Nanobody variants against the bacterial addiction module toxin RelE

Target, RelE: MEYEIRYYSEAVQDEILDLPDTLAARYVVLTRRMVALGPNLGEPHTKAMKSGLFELRLKGAEGIARVFYCTQVGRRIVMLHSFVKKTNRTPPRELDTAMSRLKEVKHENA

Starting nanobody, numbered sequentially along the chain: EVQLVESGGGLVQPGGSLRLSCAASGFTFSSHWMSWVRQAPGKGLEWVAVILPGSDFTDYVDSVKGRFTISRDNAKKSLYLQMNSLRAEDTAVYYCARAAPPYTSDSGPGLGVRGQGTLVTVSS

In silico complex, binder last:
């Protein structure tokens, strides 16, 4: 049974389409695994966060990126927000954006 | 306006080959991921292959690995799919797309999928 990947908005898809090449390649590889195996691949590739938020971890020649996502009923994965990491900490605003979008997606599913 | 025009489909026998082409316009082709997706009769969209902007990375759905090759010519704003060792189950309308794979169902409008598509029929 395969999962389906969707995007919160076209802007989120555009952010991912703009990832540097080796980070983009990691995104393709890991998301293919998520489609086949489910949203929680486990560390070092994914991390389950609180409130149903997940974090996809990308590392490549260009540095590090993170993609926040959640799940919906019907085996759907929704990509909520992405950013390229400039420091070893996730800026609070990136997490806040992802959490706000998570709440919207969960309420729409009601 | 973004336009994607597929061509090269046709009727072939099992084991045959076809080369699909996609002419792109209305965006900076060289800076975008490009994919081939397909829709078999009565089924949803299935992602087939992706090529990243630098042409350094390609990937394929498992059912076509070793048989299909995606390529691009950024100067000509063109995307290609070389299909070898064709099977009946490869019968579908093939579309090129500006989409982030993987894409294995009707995920809805606005994901950069669609020109008219090009029909490939593999008849035993």
């Amino acid at each position: 049974m395969e999962y389906e990947i969707r995007y919160y908005s076209e802007a989120v898809q555009d952010e991912i389409l703009d990832l540097p090449d080796t980070l983009a390649a990691r995104y393709v590889v890991l998301t293919r695994r998520m489609v086949a195996l489910g949203p929680n691949l486990g560390e070092p590739h994914t991390k389950a966060m609180k409130s149903g938020l997940f974090e996809l971890r990308l590392k490549g020649a260009e540095g590090i990126a993170r993609v926040f996502y959640c799940t919906q009923v019907g085996r759907r994965i929704v990509m909520l927000h992405s950013f390229v990491k400039k420091t070893n900490r996730t800026p609070p605003r990136e997490l806040d954006t992802a959490m706000s979008r998570l709440k919207e997606v969960k309420h729409e599913n009601a | 306006e973004v336009q994607l025009v597929e061509s090269g489909g046709g009727l072939v026998q099992p084991g045959g080959s076809l080369r699909l082409s996609c002419a792109a316009s209305g965006f900076t082709f060289s800076s975008h991921w490009m994919s081939w997706v397909r829709q078999a009769p009565g089924k949803g969209l299935e992602w087939v292959a992706v090529i990243l902007p630098g042409s350094d990375f390609t990937d394929y759905v498992d059912s076509v690995k070793g048989r299909f090759t995606i390529s691009r010519d950024n100067a000509k704003k063109s995307l290609y799919l070389q299909m070898n060792s064709l099977r009946a189950e490869d019968t579908a309308v093939y579309y090129c797309a500006r989409a982030a794979p993987p894409y294995t169902s009707d995920s809805g409008p606005g994901l950069g999928v669609r020109g008219q598509g090009t029909l490939v029929t593999v008849s035993s």

All structures and effects on binding described here are computed predictions, not measurements.

Q: H32, in the nanobody's CDR1 loop, makes no steady contact with the target. What does H32N do?

A: It is predicted to impair binding severely, and the candidate has no reliable pose on RelE. The contacts do not explain this. Histidine may help to position its neighbour W33, which lies against the target.

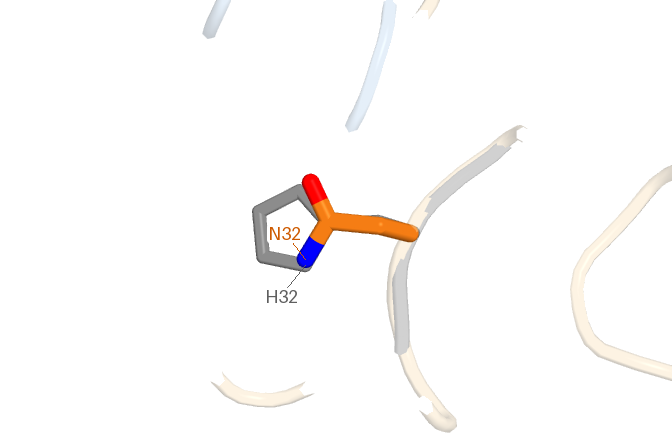
H32N laid onto the earlier design's pose, with the old side chain gray and the new one orange; target residues, blue in close-ups, are too distant to be drawn here. The close-ups each come from a single predicted structure, whose polar contacts are dashed; only those that persist from model to model count as bonds in the text.

Q: D59 in CDR2 lies against target V28 and R32 and forms a salt bridge with the arginine. How does D59Q fare?

A: Predicted affinity is about the same, so the starting design stays. Q59 keeps the contact with V28 but loses those with R32. The salt bridge probably adds little on balance, as is common for charged pairs exposed to water.

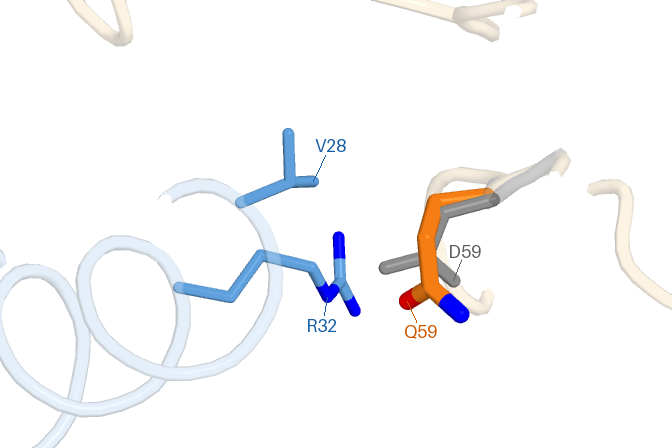
D59Q with target V28 and R32.

Q: L52 in CDR2 rests on target A24 and A25. What follows from L52F?

A: The change is expected to reduce affinity, and no dependable binding pose emerges. The two alanines present a nonpolar helix surface that suits leucine. A larger, rigid ring may not fit when the binder sits this close.

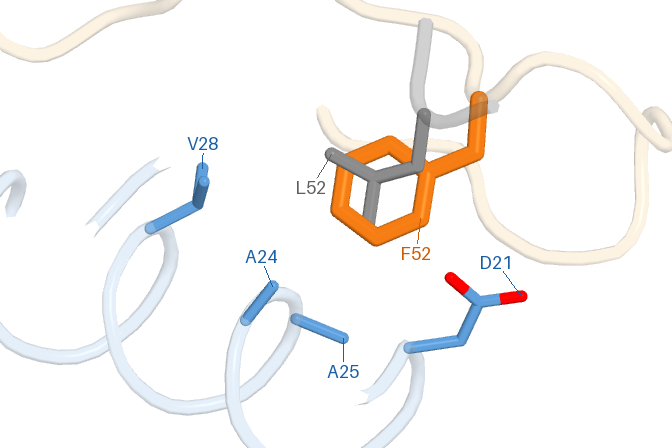
L52F with target D21, A24, A25 and V28.

Q: In CDR3, A99 only grazes target Q13 and L17, while G108 has no consistent target contact. What is the effect of A99S+G108Y?

A: Together they are predicted to impair binding, and the nanobody's placement becomes uncertain. Serine adds polarity near a target leucine, while tyrosine replaces a flexible glycine with a bulky ring. Either could disturb the loop, and this candidate cannot separate them.

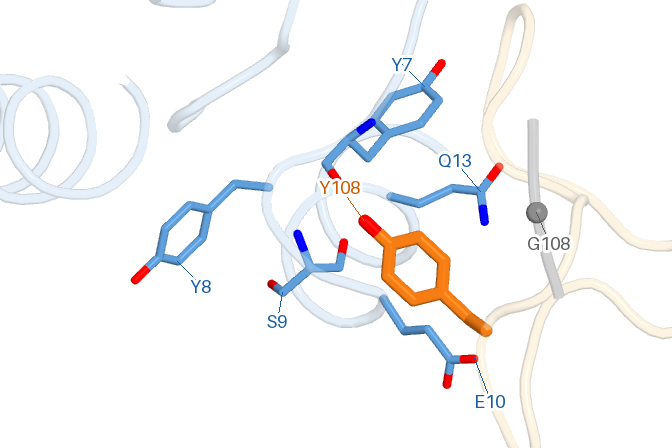
G108Y laid onto the earlier design's pose, with target Y7, Y8, S9, E10 and Q13.

Q: F57 in CDR2 covers target A25, V28 and V29. What happens with F57R?

A: This change is expected to reduce affinity sharply. There is no trustworthy pose from which to read new contacts. All three target side chains are nonpolar, so they probably offer nothing to offset the cost of burying arginine's charge.

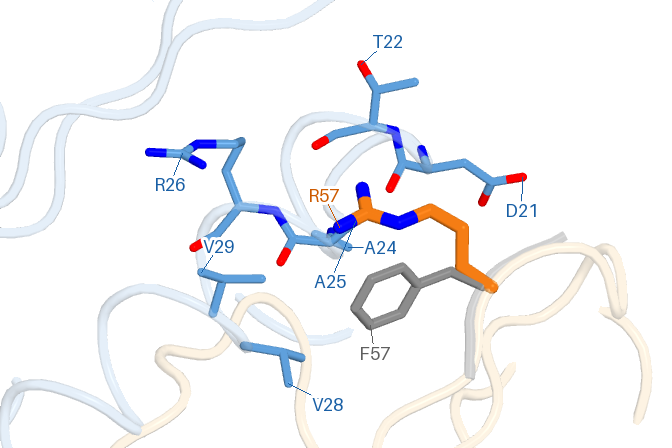
F57R laid onto the earlier design's pose, with target residues including D21, A25, V28 and V29.

Q: Binder F57 contacts target A25, V28 and V29, and S107 in CDR3 brushes target E4 and R6. What about F57L+S107E?

A: The pair is predicted to impair binding greatly, leaving the pose unresolved. Leucine is nonpolar but may cover the patch less fully than a flat ring. Glutamate also brings a new charge near E4 and R6, so the loss cannot be assigned to position 57 alone.

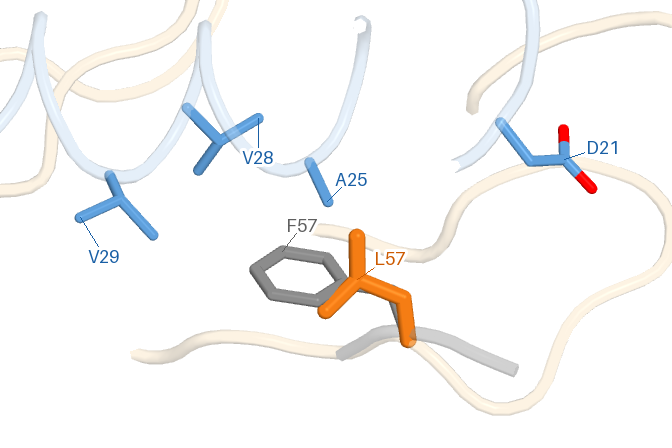
F57L laid onto the earlier design's pose, with target D21, A25, V28 and V29.

Q: S105 in CDR3 touches target E4 and forms a hydrogen bond with it. How does S105G compare?

A: Predicted binding is essentially unchanged, and the change is not kept. G105 hardly reaches E4, while the backbone of binder G110 gains a hydrogen bond to target Q13. Either the serine's bond matters little or the new one makes up for it.

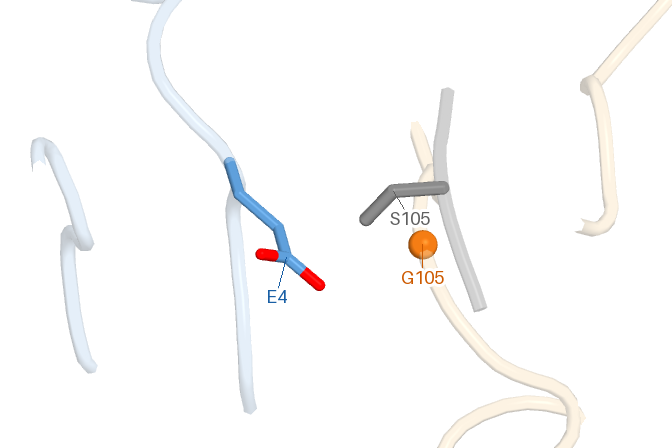
S105G with target E4.

Q: The ring of binder F57 sits on target A25, V28 and V29. What does adding a hydroxyl through F57Y do?

A: It is expected to reduce affinity, though less than arginine does. The candidate cannot be placed with confidence. Keeping the ring may preserve some of the fit, but this nonpolar site seems to have little room, or no partner, for a hydroxyl.

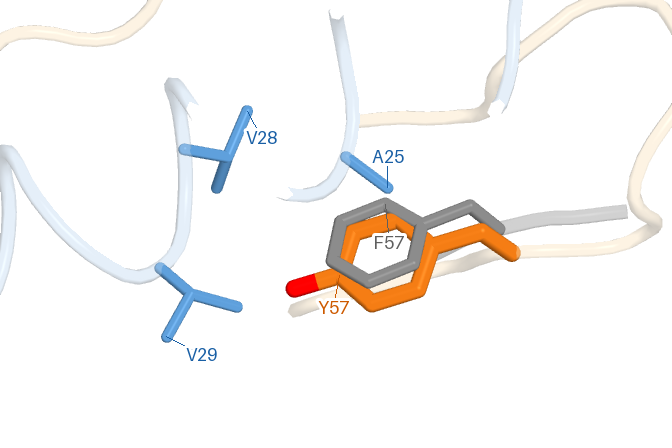
F57Y with target A25, V28 and V29.

Q: S105N puts an amide in place of the binder hydroxyl that bonds to target E4. What is the result?

A: Expected affinity stays level, and the starting design remains the best design so far. N105 makes only glancing contact with target E4 and R6. Since both glycine and asparagine are tolerated, the serine's hydrogen bond appears dispensable.

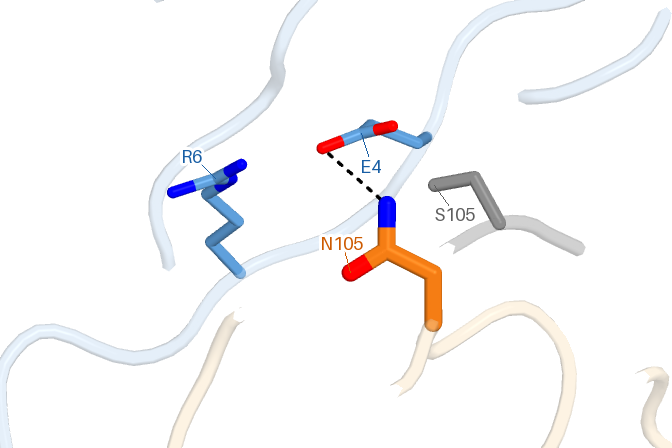
S105N with target E4 and R6.

Q: P102 in CDR3 nestles against target I5, T31 and V35. How does P102Y turn out?

A: It makes no appreciable difference to predicted binding and is set aside. Y102 keeps those partners, adds target V28 and R32, and hydrogen bonds to the V28 backbone. Other contacts rearrange: binder P53 meets target D21 and binder T104 bonds to target E4, but binder W47, F57 and D59 lose their packing against target R32, A25 and V28, respectively. The gains and losses plausibly cancel.

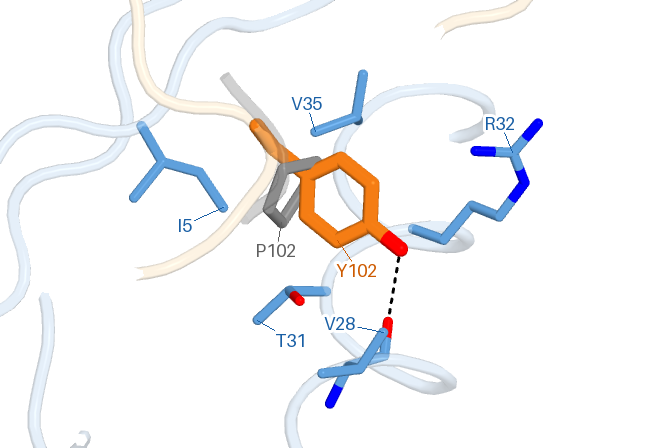
P102Y with target I5, V28, T31, R32 and V35.

Q: F57K places lysine where the binder's phenylalanine meets target A25, V28 and V29. What is the prediction?

A: Lysine is predicted to impair binding severely, with no convincing pose. As with arginine, the likely problem is a charge on a nonpolar patch, combined with loss of the ring.

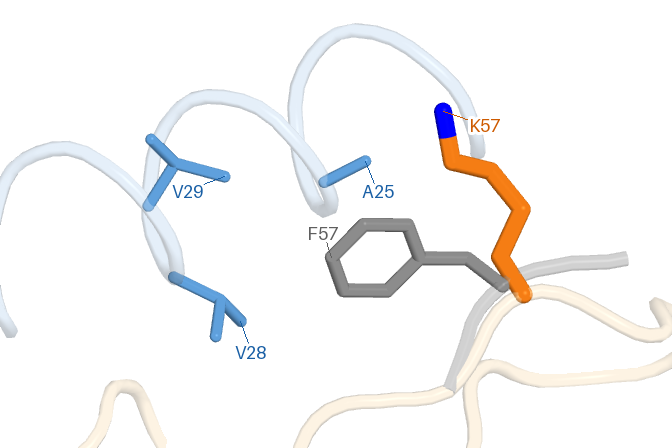
F57K laid onto the earlier design's pose, with target A25, V28 and V29.

Q: W33 in CDR1 contacts target I16, L17, A24, Y27 and V28, and hydrogen bonds to the L17 backbone. What comes of W33Y?

A: The change is expected to reduce affinity, and the bound arrangement is uncertain. Tyrosine's single ring probably cannot span the same surface, and its hydroxyl is unlikely to sit where tryptophan's ring NH donates the bond.

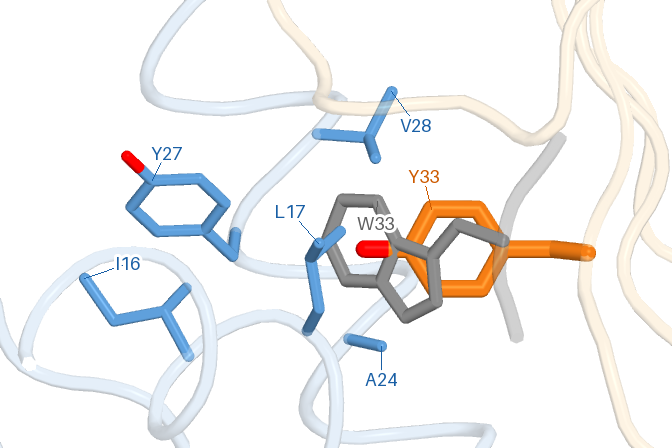
W33Y with target I16, L17, A24, Y27 and V28.

Q: P53 in CDR2 only skims target D21. What does P53L bring?

A: Leucine here is predicted to impair binding, and no settled pose results. So slight a contact does not account for the loss. Proline restricts the backbone and may hold CDR2 in a shape that presents binder L52 and F57 to the target.

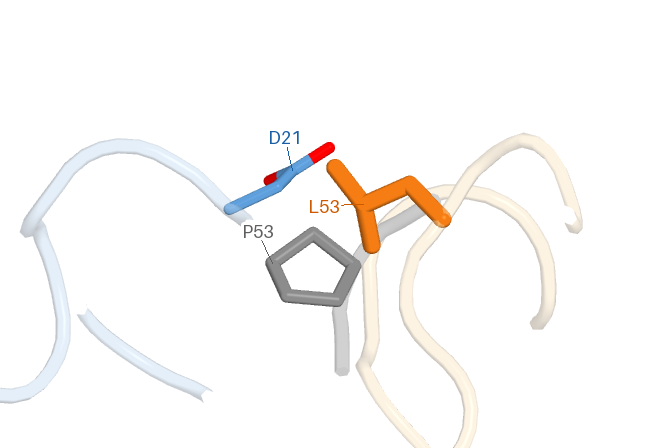
P53L with target D21.

Q: P101 in CDR3 leans on target V28. What does P101L bring?

A: It is expected to enhance affinity, and this candidate becomes the best design so far. The pose shifts, and L101 lies against target Y7, Q13, I16 and L17. Binder P102 takes over the V28 contact, while binder Y103 settles against target I5 and forms a backbone-to-backbone hydrogen bond with it. Binder W33, W47 and A100 give up packing against target Y27, R32 and L17, respectively. Leucine probably fills a largely nonpolar site that proline cannot reach, and the freer backbone may let CDR3 pair with the target strand.

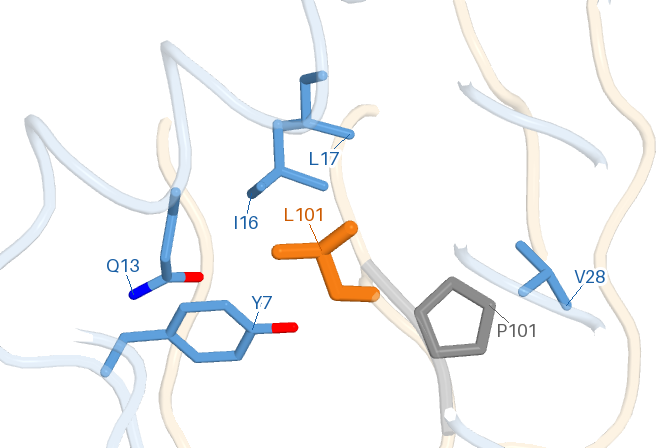
P101L with target Y7, Q13, I16, L17 and V28.

Q: With L101 in place, binder A99 has only marginal contact with target L17. How does A99G fare?

A: The change is predicted to improve binding and is carried forward with P101L. G99 still just grazes L17, so the contacts offer no explanation. Glycine allows more backbone angles, which may ease the loop into its bound shape.

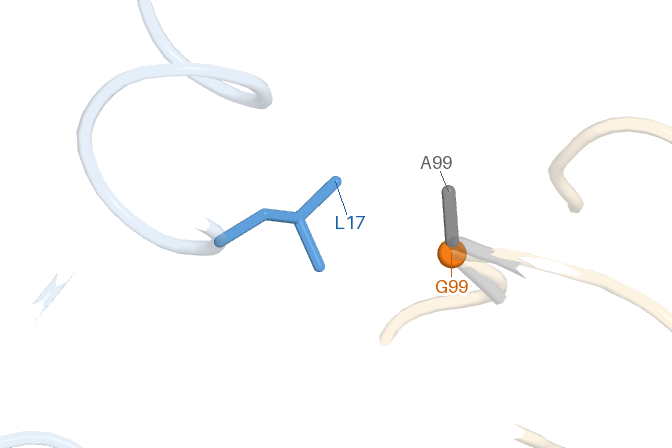
A99G with target L17.

Q: Y103 in CDR3 now pairs with the backbone of target I5 and contacts target I5, T31, R32 and V35. Binder D106 forms a salt bridge with target R6. What is the effect of Y103W+D106L?

A: The pair is expected to enhance affinity, and both changes join the best design so far. W103 retains tyrosine's contacts and adds a hydrogen bond to T31, whereas L106 has no steady partner on the target. In the binder framework, the Y60 backbone gains a hydrogen bond and D62 a salt bridge, both with target R32. Binder S105 loses its bond to target E4. Tryptophan may suit this site by combining a broad ring with a hydrogen bond donor, but neither change can be credited alone.

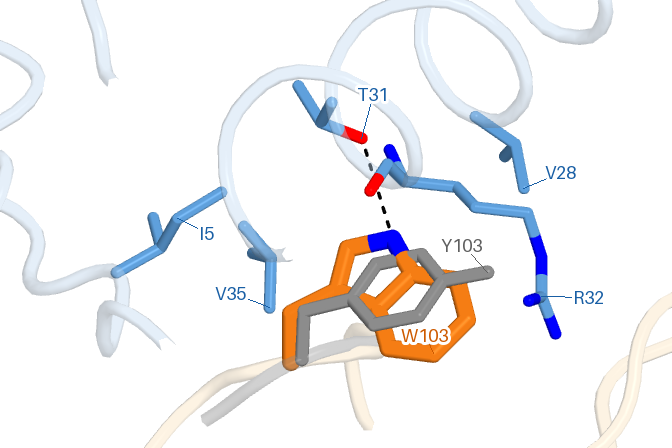
Y103W with target I5, V28, T31, R32 and V35.

Q: Binder W103 lies against target I5, T31, R32 and V35, bonding to T31 and the I5 backbone. G110 in CDR3 brushes target Q13. What happens with W103Y+G110Q?

A: Predicted affinity holds about steady, so the best design so far keeps W103 and G110. Y103 preserves the backbone pairing but loses T31, and Q110 remains at the fringe of Q13. The bonds from binder Y60 and D62 to target R32 also disappear. Either ring may therefore serve at 103, unless glutamine is masking a loss.

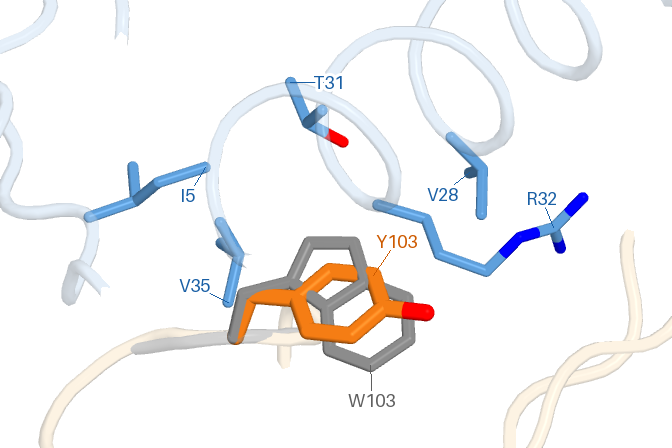
W103Y with target I5, V28, T31, R32 and V35.

Q: Binder L101 now contacts target Y7, Q13 and L17, while binder S105 lightly touches target E4 and I5. How does L101V+S105R compare?

A: This candidate is predicted to impair binding greatly and is not kept. V101 retains Q13 and L17 but no longer reaches Y7. R105 gains a salt bridge with E4 and a backbone hydrogen bond with I5, yet lies against the positively charged target R6. Binder T104 trades its bond to the I5 backbone for contact with Y7. Valine may underfill its site, the two arginines may repel, or both.

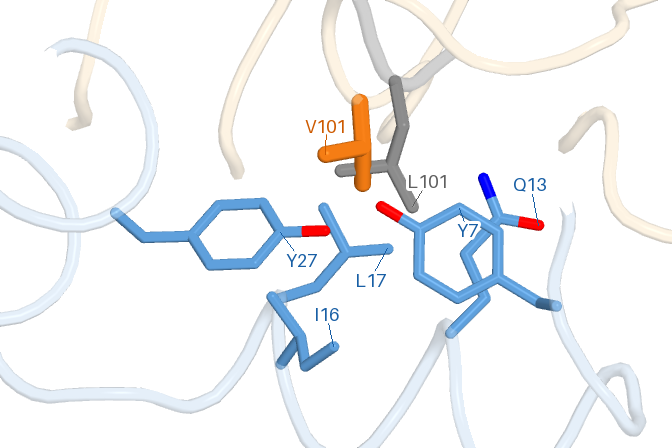
L101V with target Y7, Q13, I16, L17 and Y27.

The best design overall carries A99G+P101L+Y103W+D106L. Together these changes are expected to enhance affinity greatly over the start, and the interface is predicted with confidence.

Final nanobody: EVQLVESGGGLVQPGGSLRLSCAASGFTFSSHWMSWVRQAPGKGLEWVAVILPGSDFTDYVDSVKGRFTISRDNAKKSLYLQMNSLRAEDTAVYYCARGALPWTSLSGPGLGVRGQGTLVTVSS

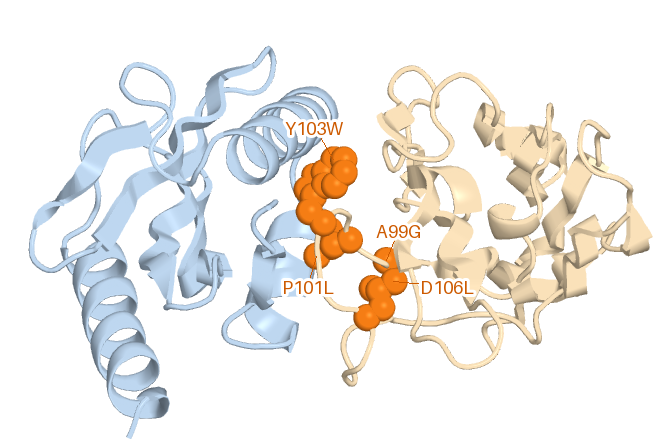
The whole final complex, with the target pale blue, the binder pale orange and the side chains that differ from the start as orange spheres.

Against RelE, the predictions favor a binder that covers the nonpolar helix surfaces with side chains of matching size. Tryptophan at binder position 33 spans target I16, L17, A24 and V28 and bonds to the L17 backbone. Leucine at 52 fits target A24 and A25, and phenylalanine at 57 covers target A25, V28 and V29.

In CDR3, they favor leucine at 101, reaching target Y7, Q13 and L17, with glycine nearby at 99. Position 103 suits an aromatic residue, tryptophan in the best design, whose ring lies among target I5, T31, R32 and V35 while its backbone pairs with I5. The polar contacts of binder D59 and S105 appear optional, and the best design does without the salt bridge at 106.

The predictions argue against a positive charge or a hydroxyl at binder position 57, phenylalanine at 52 and tyrosine at 33, and against combining valine at 101 with arginine at 105. They also favor keeping binder H32 and P53, which may support the binding loops despite having little or no contact with the target.